The target was a putative sensory transduction regulator from Thermus, possibly a single domain of it: MTETWIQPLTREHVREILEGLDLKVLTDPDGDPMVILADERVKALAFAAFAVSPGQVLSYIAQVQGAPDWPEEEALRRVNAWNAERRWPRAFLRKGRIHLDYHWDLEEGIHPALLRSLLFNALAGTVHFLLWLEGLEA

The starting nanobody, numbered sequentially like the target: QVQLVESGGGLVQAGGSLRLSCAASGSTSGIFAMGWYRQAPGKQRDFLAVITNDGDAFYADSVKGRFTISRDNAKNTAYLQMNSLKVEDTAVYYCAAFESKYFPTEYWGQGTQVTVSS

Predicted structure:
């Protein structure tokens, strides 16, 4: 099938792509799709959500659960190291919890193939981050 | 602000069952999920289960099949039914509630002790 340019982007476009992955797709109170990202090799996991703002910003937001109990200064150094060495997702510490995010301004639309890549990269990058936190990947 | 109060912990023999409750009060309309965690002495806090407002549940592999999370939305209360308990399940059990995905705010209870004797 020939794929058509997406404008405007909707959460239903995002949900359809996520449902095409081998993930259980949840719905938050705002109606936005969520997934829980885990890997059996690590204890940490992430609660991750995608949202589309009225201004056509696609937002990926994830919160890490079960990260090592580092002092704040150590946690900051580690998230900075990730950001210095990786293009996405962004990692940051807020109130003692590690978060990841990634945002795209899609006001001018997006090709479906690129949208699938963005969603996959955010999710795969988050799983990579979880493994990286526990020293299992570089 | 959201306050969480756990109850139902205690001493139980291996193979037994307990049901934990977590009542949420305060400004609860923004909560999208409630979950259960545990922490044994000297260990990290481990994820056990989470349930969304729509009733979808996720479990850690270590408790899948033995623990069941459920929710009463009218009472803003989450439950953890724990069956076939093992000595390894001995820990402080914490309830959590999760609000706002853009600037995540989480709330934690003070915890309830579960002790499983051999």
């Amino acid at each position: 099938m020939t794929e058509t340019w997406i404008q405007p982007l909707t959460r239903e476009h995002v949900r359809e792509i996520l449902e095409g992955l081998d993930l259980k797709v949840l719905t938050d109170p705002d109606g936005d799709p969520m997934v829980i990202l885990a890997d059996e090799r690590v204890k940490a996991l992430a609660f991750a959500a995608f949202a589309v703002s009225p201004g056509q910003v696609l937002s990926y937001i994830a919160q890490v659960q079960g990260a090592p109990d580092w002092p704040e200064e150590e946690a900051l150094r580690r998230v900075n190291a990730w950001n210095a060495e990786r293009r996405w997702p962004r990692a940051f510490l807020r109130k003692g919890r590690i978060h990841l995010d990634y945002h795209w301004d899609l006001e001018e639309g997006i090709h479906p193939a690129l949208l699938r890549s963005l969603l996959f990269n955010a999710l795969a990058g988050t799983v990579h981050f979880l493994l990286w936190l526990e020293g299992l990947e570089a | 602000q959201v306050q969480l109060v756990e109850s139902g912990g205690g001493l139980v023999q291996a193979g037994g069952s307990l049901r934990l409750s977590c009542a949420a009060s305060g400004s609860t309309s923004g909560i999208f999920a409630m979950g259960w965690y545990r922490q044994a002495p000297g260990k990290q806090r481990d994820f056990l289960a989470v349930i969304t407002n729509d009733g979808d549940a996720f479990y850690a592999d270590s408790v899948k099949g033995r623990f069941t999370i459920s929710r009463d939305n009218a009472k803003n209360t989450a439950y953890l039914q724990m069956n076939s308990l093992k000595v390894e399940d001995t820990a402080v059990y914490y309830c959590a509630a999760f609000e706002s995905k853009y600037f995540p705010t989480e709330y934690w209870g003070q915890g309830t002790q579960v002790t499983v004797s051999s």

Every structure and effect on binding described here came from computation, not experiment.

After Phe32Ile in CDR1 and Phe58Glu in CDR2, the binder was predicted to lose affinity relative to the starting design, which remained the reference. Phe32 had rested against target Pro29 and Met34, and Phe58 against target Ile36. The variant could not be placed reliably on the target, so the cost of removing these hydrophobic contacts could only be inferred.

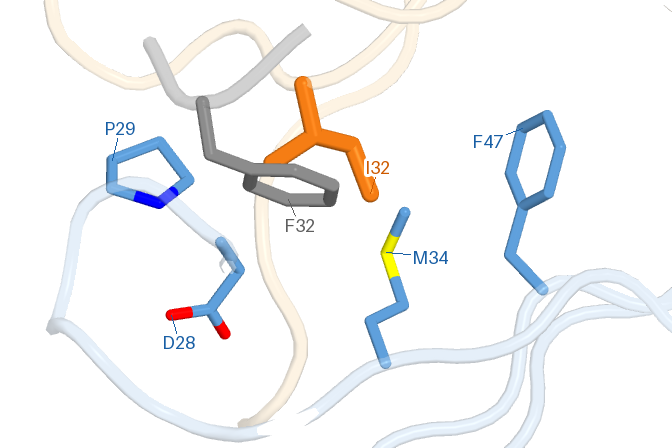
Phe32Ile, with the old side chain gray, the new one orange, and target Asp28, Pro29, Met34 and Phe47 blue. Here and below, any dashes link polar atoms that lie close in one sampled model; the text goes by what most predictions agree on, which may be fewer bonds.

With Ala33Phe in CDR1 and Pro104Leu in CDR3, predicted binding was better than that of the reference. Ala33 had made no steady contact, whereas the new ring reached a hydrophobic patch formed by target Leu26, Met34 and Phe47. Position 104 exchanged target Gln63 and His99 for Arg94. Covering the patch plausibly helped, though this variant did not separate the changes. Both were carried forward.

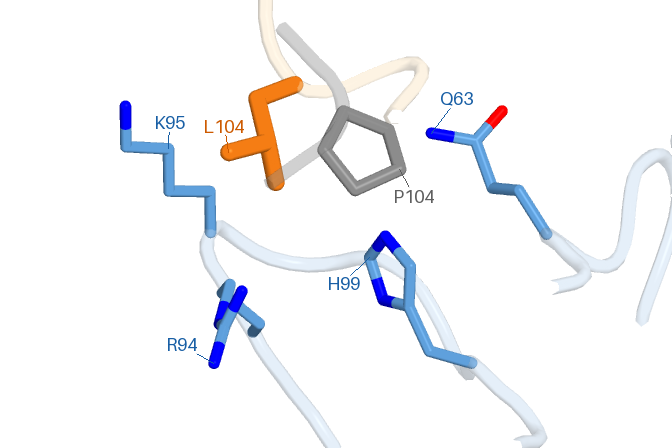
Pro104Leu beside target Gln63, Arg94, Lys95 and His99.

Under Phe32Leu and Phe33Tyr, modelled binding was impaired. Phe32 had spanned target Thr27, Asp28, Pro29 and Met34, but leucine reached only Pro29. Tyr33 kept target Met34 while losing Leu26 and Phe47. The smaller side chain at 32, a hydroxyl in greasy surroundings at 33, or both could have been responsible.

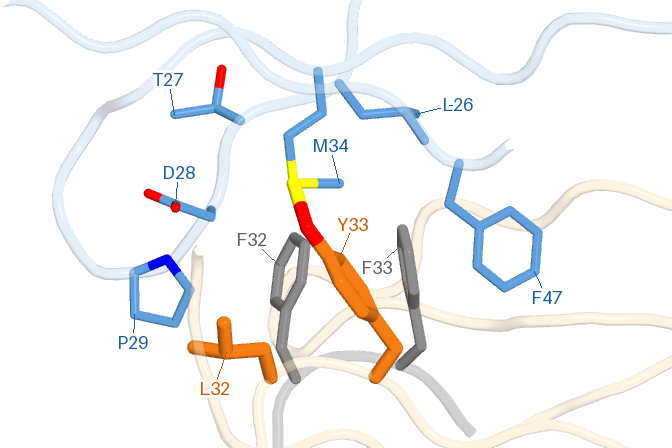
Phe32Leu and Phe33Tyr with target Leu26, Pro29, Met34 and Phe47.

After Lys101Glu and Glu106Gln in CDR3, computed affinity fell below that of the reference. Gln106 retained the hydrogen bond to target Gln63 and still lay against Arg97, but a neutral amide could not keep the salt bridge. Either residue at 101 only grazed target Asp30, although glutamate there may have added some repulsion.

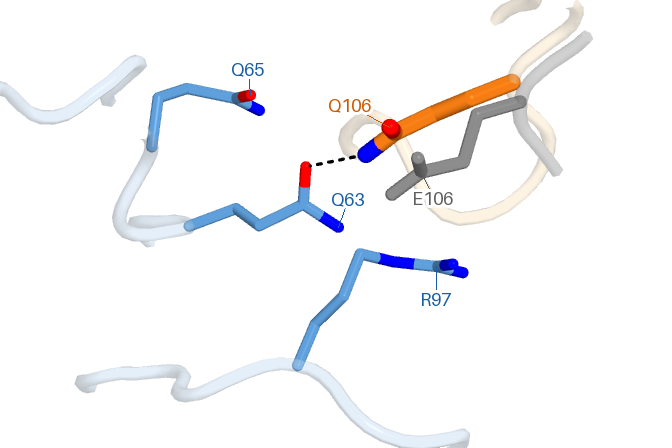
Glu106Gln near target Gln63, Gln65 and Arg97.

With Glu106Arg alone, binding was predicted to be worse than that of the reference. The salt bridge to target Arg97 gave way to two positive charges close together, and the hydrogen bond to target Gln63 disappeared. Binder Phe98 also lost contact with target Gln65. The result suggested that this spot suited an acidic side chain.

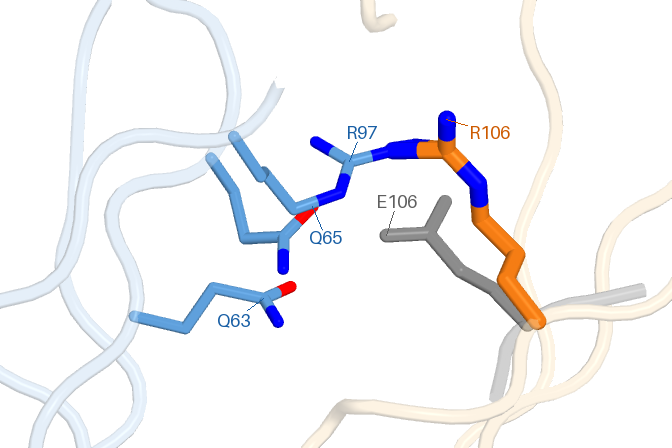
Glu106Arg near target Gln63, Gln65 and Arg97.

Under Phe33Leu and the reversion Leu104Pro, predicted binding was preserved, and the reference stayed as it was. Leu33 still touched target Met34 and Phe47, though not Leu26, while Pro104 returned to target Gln63. This variant differed from the start only by leucine at 33, implying that a larger hydrophobic residue there was enough for the earlier gain.

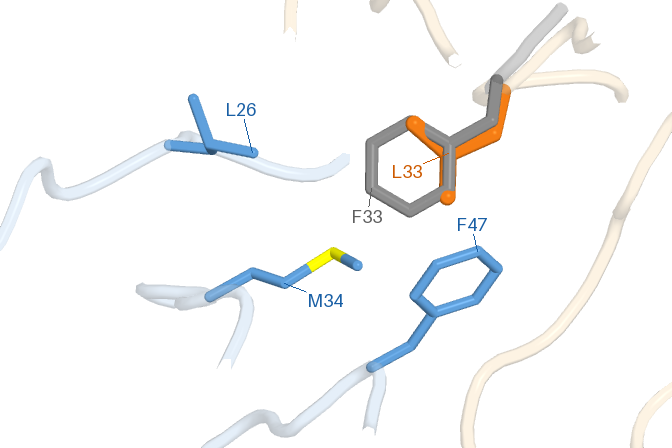
Phe33Leu with target Leu26, Met34 and Phe47.

After Asp56Thr in CDR2 and Glu106Ala, the binder showed a large loss in predicted affinity. Thr56 stayed against target Lys24 and Leu26 but lacked the aspartate's salt bridge to Lys24. Ala106 hardly reached target Arg97, giving up both that salt bridge and the hydrogen bond to Gln63. Removing both charge pairs probably explained the drop, in unknown shares.

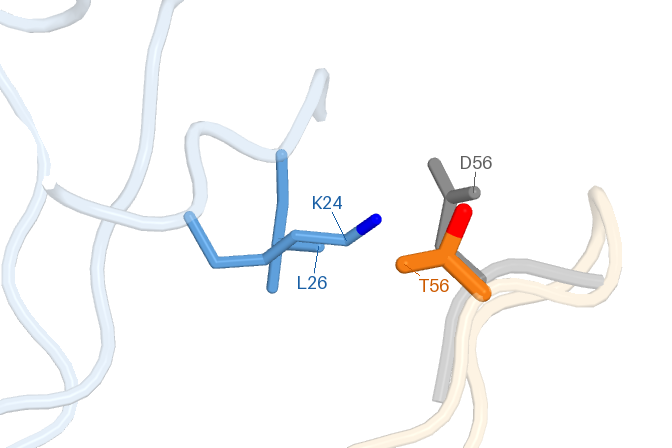
Asp56Thr beside target Lys24 and Leu26.

With Tyr102Arg in CDR3, computed binding was better than that of the reference, and the change was kept. Both side chains lay against target Ile61, so the direct contact did not explain the gain. The effect may have been indirect: binder Phe103 moved from target Met34 and Phe47 to Ile61 and Phe92, and framework Gln44 met target Asp69.

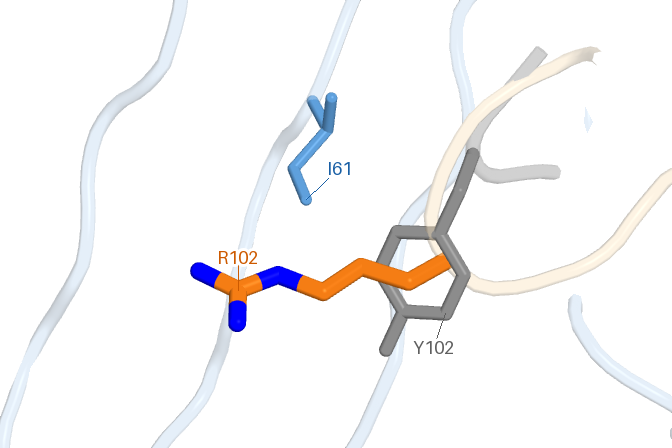
Tyr102Arg beside target Ile61.

Under Phe103Leu and Glu106Leu, modelled binding was severely impaired. Phe103 had sat among target Ile61, Phe92, Arg94 and His99, while Glu106 had hydrogen-bonded to target Gln63 and Gln65 and paired with Arg97. No dependable bound structure emerged. Losing the acid fitted the earlier results at 106, but its part could not be isolated.

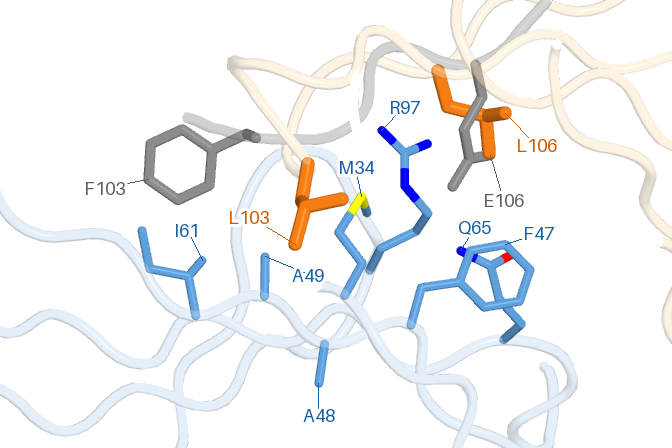
Phe103Leu and Glu106Leu with target Met34, Phe47, Ile61, Gln65 and Arg97.

After Thr52Ser in CDR2 and Ser100Ile in CDR3, the binder gained greatly in predicted affinity, and this variant became the reference. Position 100 traded a hydrogen bond to target Asp28 for nonpolar contact with Pro29 and Met34, while position 52 let go of target Leu26. The binder also shifted, bringing its Leu104 against target Gln65 and into a backbone hydrogen bond with Arg97. Burying the isoleucine was a plausible cause, but either change could have driven the shift.

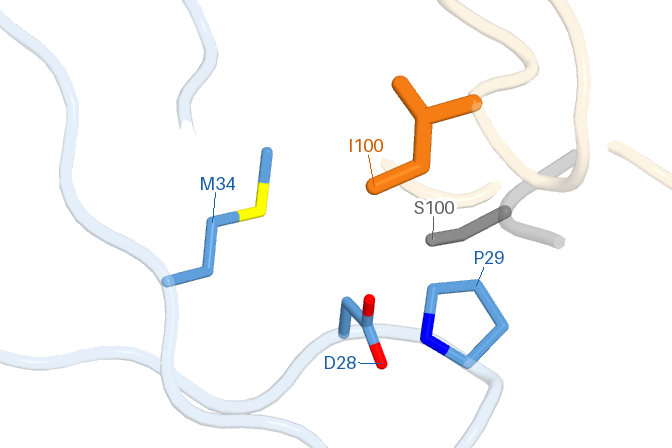
Ser100Ile with target Asp28, Pro29 and Met34.

With Ile100Pro and Arg102Asn, predicted binding was far worse than that of the reference. Pro100 kept target Pro29 but lost Met34, and Asn102 made no lasting contact where arginine had brushed target Gln63 and Arg94. The salt bridge from binder Asp56 to target Lys24 also broke. Proline's restricted backbone may have distorted CDR3.

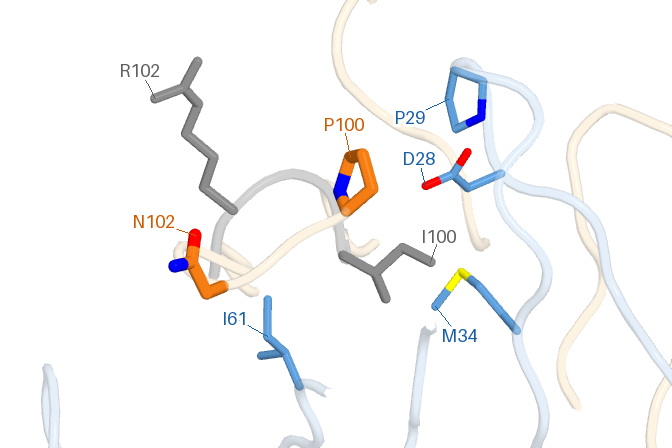
Ile100Pro and Arg102Asn with target Asp28, Pro29, Met34 and Ile61.

Under Phe103Trp, computed binding was strongly impaired. Phenylalanine had lain along target Lys95, Arg97 and His99, whereas tryptophan kept only His99 and picked up Arg94. The larger ring system probably did not fit the same space, and new CDR1 contacts with target Leu26 and Thr27 suggested that the binder had to adjust around it.

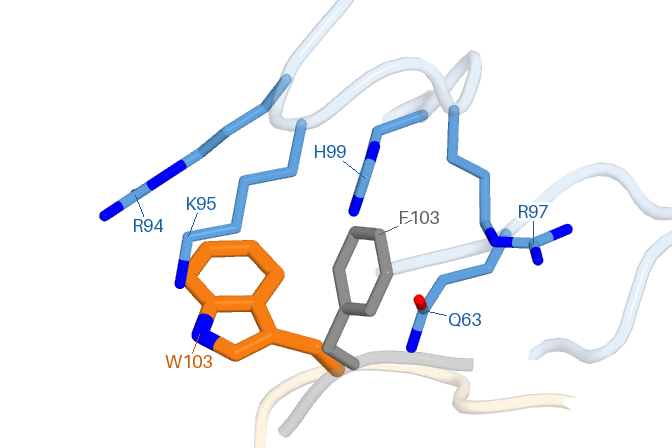
Phe103Trp among target Arg94, Lys95, Arg97 and His99.

After Asp54Glu in CDR2 and Ile100Val, the binder was expected to have lower affinity than the reference. Position 54 lost only a marginal contact with target Thr27. Val100 still met target Pro29 and Met34 and added Asp28, but binder Leu104 lost its contact with target Gln65 and its backbone hydrogen bond to Arg97. The pair seemed to undo part of the earlier shift.

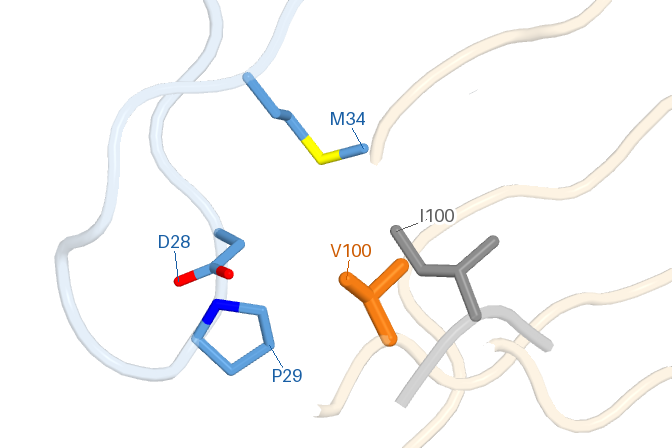
Ile100Val with target Asp28, Pro29 and Met34.

With Phe103Thr, predicted binding was on par with that of the reference, which was retained. Threonine merely skimmed target Gln63, Arg94 and Lys95, in place of the ring's fuller contact with Lys95, Arg97 and His99. The ring therefore appeared to contribute little against this polar surface.

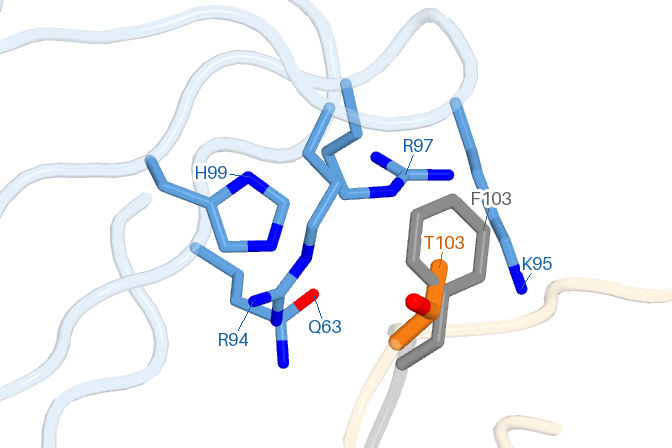
Phe103Thr among target Gln63, Arg94, Lys95, Arg97 and His99.

Under Phe103Ser, modelled binding was preserved, and the reference again kept phenylalanine. Serine made only glancing contact with target Gln63 and Lys95, and the rest of the interface held. In this binding arrangement, position 103 apparently tolerated a smaller side chain much more readily than a larger one.

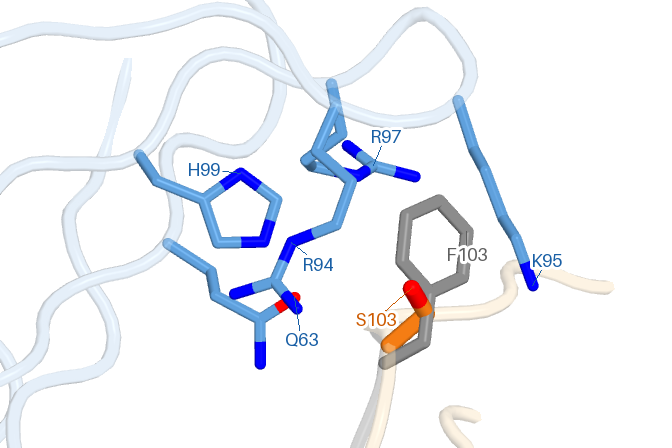
Phe103Ser among target Gln63, Arg94, Lys95, Arg97 and His99.

After Ile100Pro together with Phe103Ser, computed affinity dropped far below that of the reference. Pro100 still touched target Pro29 and Met34, but binder Leu104 lost target Phe47 and its backbone hydrogen bond to Gln63, and binder Asp56 lost its salt bridge to target Lys24. Because Phe103Ser alone had been neutral, proline was the likely cause, perhaps by reshaping the loop.

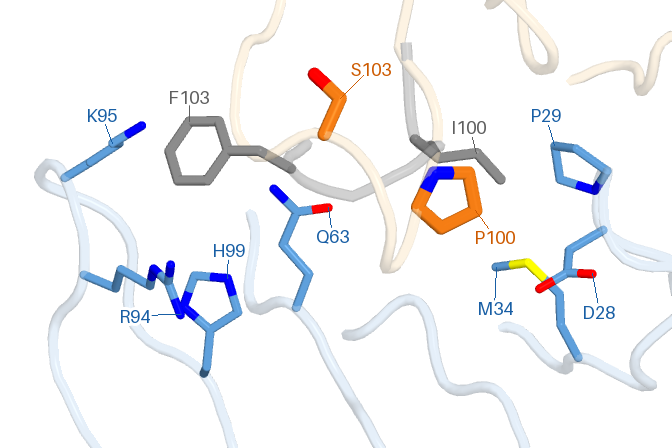
Ile100Pro and Phe103Ser with target Pro29, Met34, Gln63, Lys95 and His99.

With Phe58Met in CDR2 and Phe98Tyr in CDR3, binding was predicted to be much worse than that of the reference. Met58 kept target Ile36 but exchanged Ala38 for Lys24. Tyr98 kept target Phe47 but lost Gln65, and binder Phe33 came away from target Phe47. A flexible chain replacing a flat ring, an added hydroxyl, or both may have unsettled the hydrophobic centre of the interface.

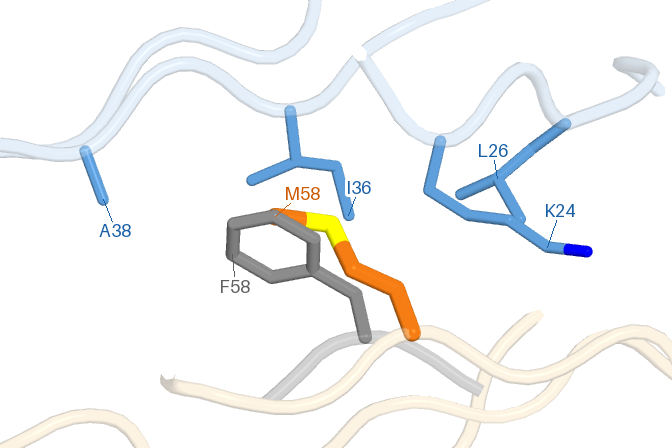
Phe58Met beside target Lys24, Leu26, Ile36 and Ala38.

Under Phe32Met, predicted binding was sharply impaired. Methionine stayed against target Asp28 but moved from Pro29 to Met34, and binder Ile100 lost target Pro29 as well. Aromatic rings stack well against proline, so uncovering that residue was a likely reason for the loss.

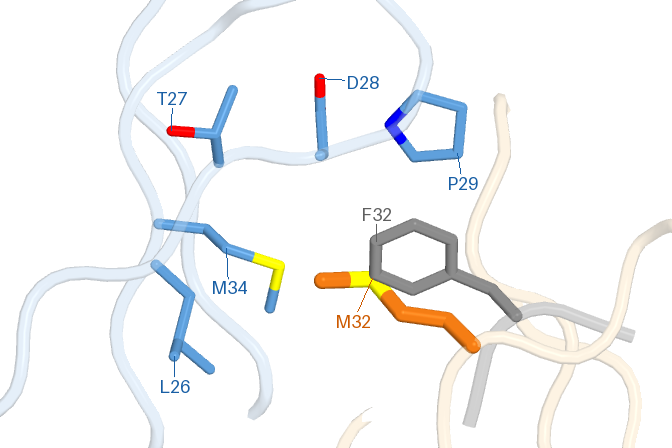
Phe32Met with target Leu26, Thr27, Asp28, Pro29 and Met34.

The best design overall carried Ala33Phe, Thr52Ser, Ser100Ile, Tyr102Arg and Pro104Leu. It was predicted to bind far better than the start, with a confidently modelled interface.

Final sequence: QVQLVESGGGLVQAGGSLRLSCAASGSTSGIFFMGWYRQAPGKQRDFLAVISNDGDAFYADSVKGRFTISRDNAKNTAYLQMNSLKVEDTAVYYCAAFEIKRFLTEYWGQGTQVTVSS

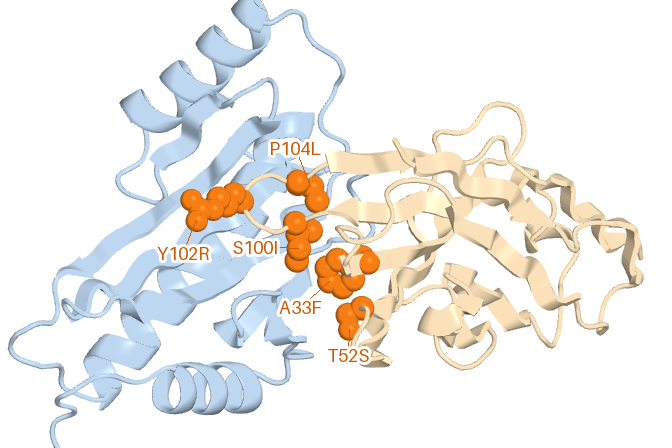
The final complex, with the target pale blue, the binder pale orange and the side chains that differ from the start as orange spheres.

The predictions favored a binder that covered target Pro29, Met34, Ile36 and Phe47 with hydrophobic side chains. On the binder, that meant phenylalanine at 32, phenylalanine or leucine at 33 and, on the evidence of paired changes, isoleucine at 100 and phenylalanines at 58 and 98. Around this patch they favored acids facing the target's basic residues, with Glu106 opposite target Arg97 and, less certainly, Asp56 opposite target Lys24. They also preferred arginine to tyrosine at 102, and a CDR3 shape that let the backbone of Leu104 hydrogen-bond to target Gln63 and Arg97. Binder position 103 accepted phenylalanine, threonine or serine. The choices to avoid were methionine at 32, proline at 100, tryptophan at 103 and loss of the negative charge at 106, while tyrosine at 33 or 98 remained suspect.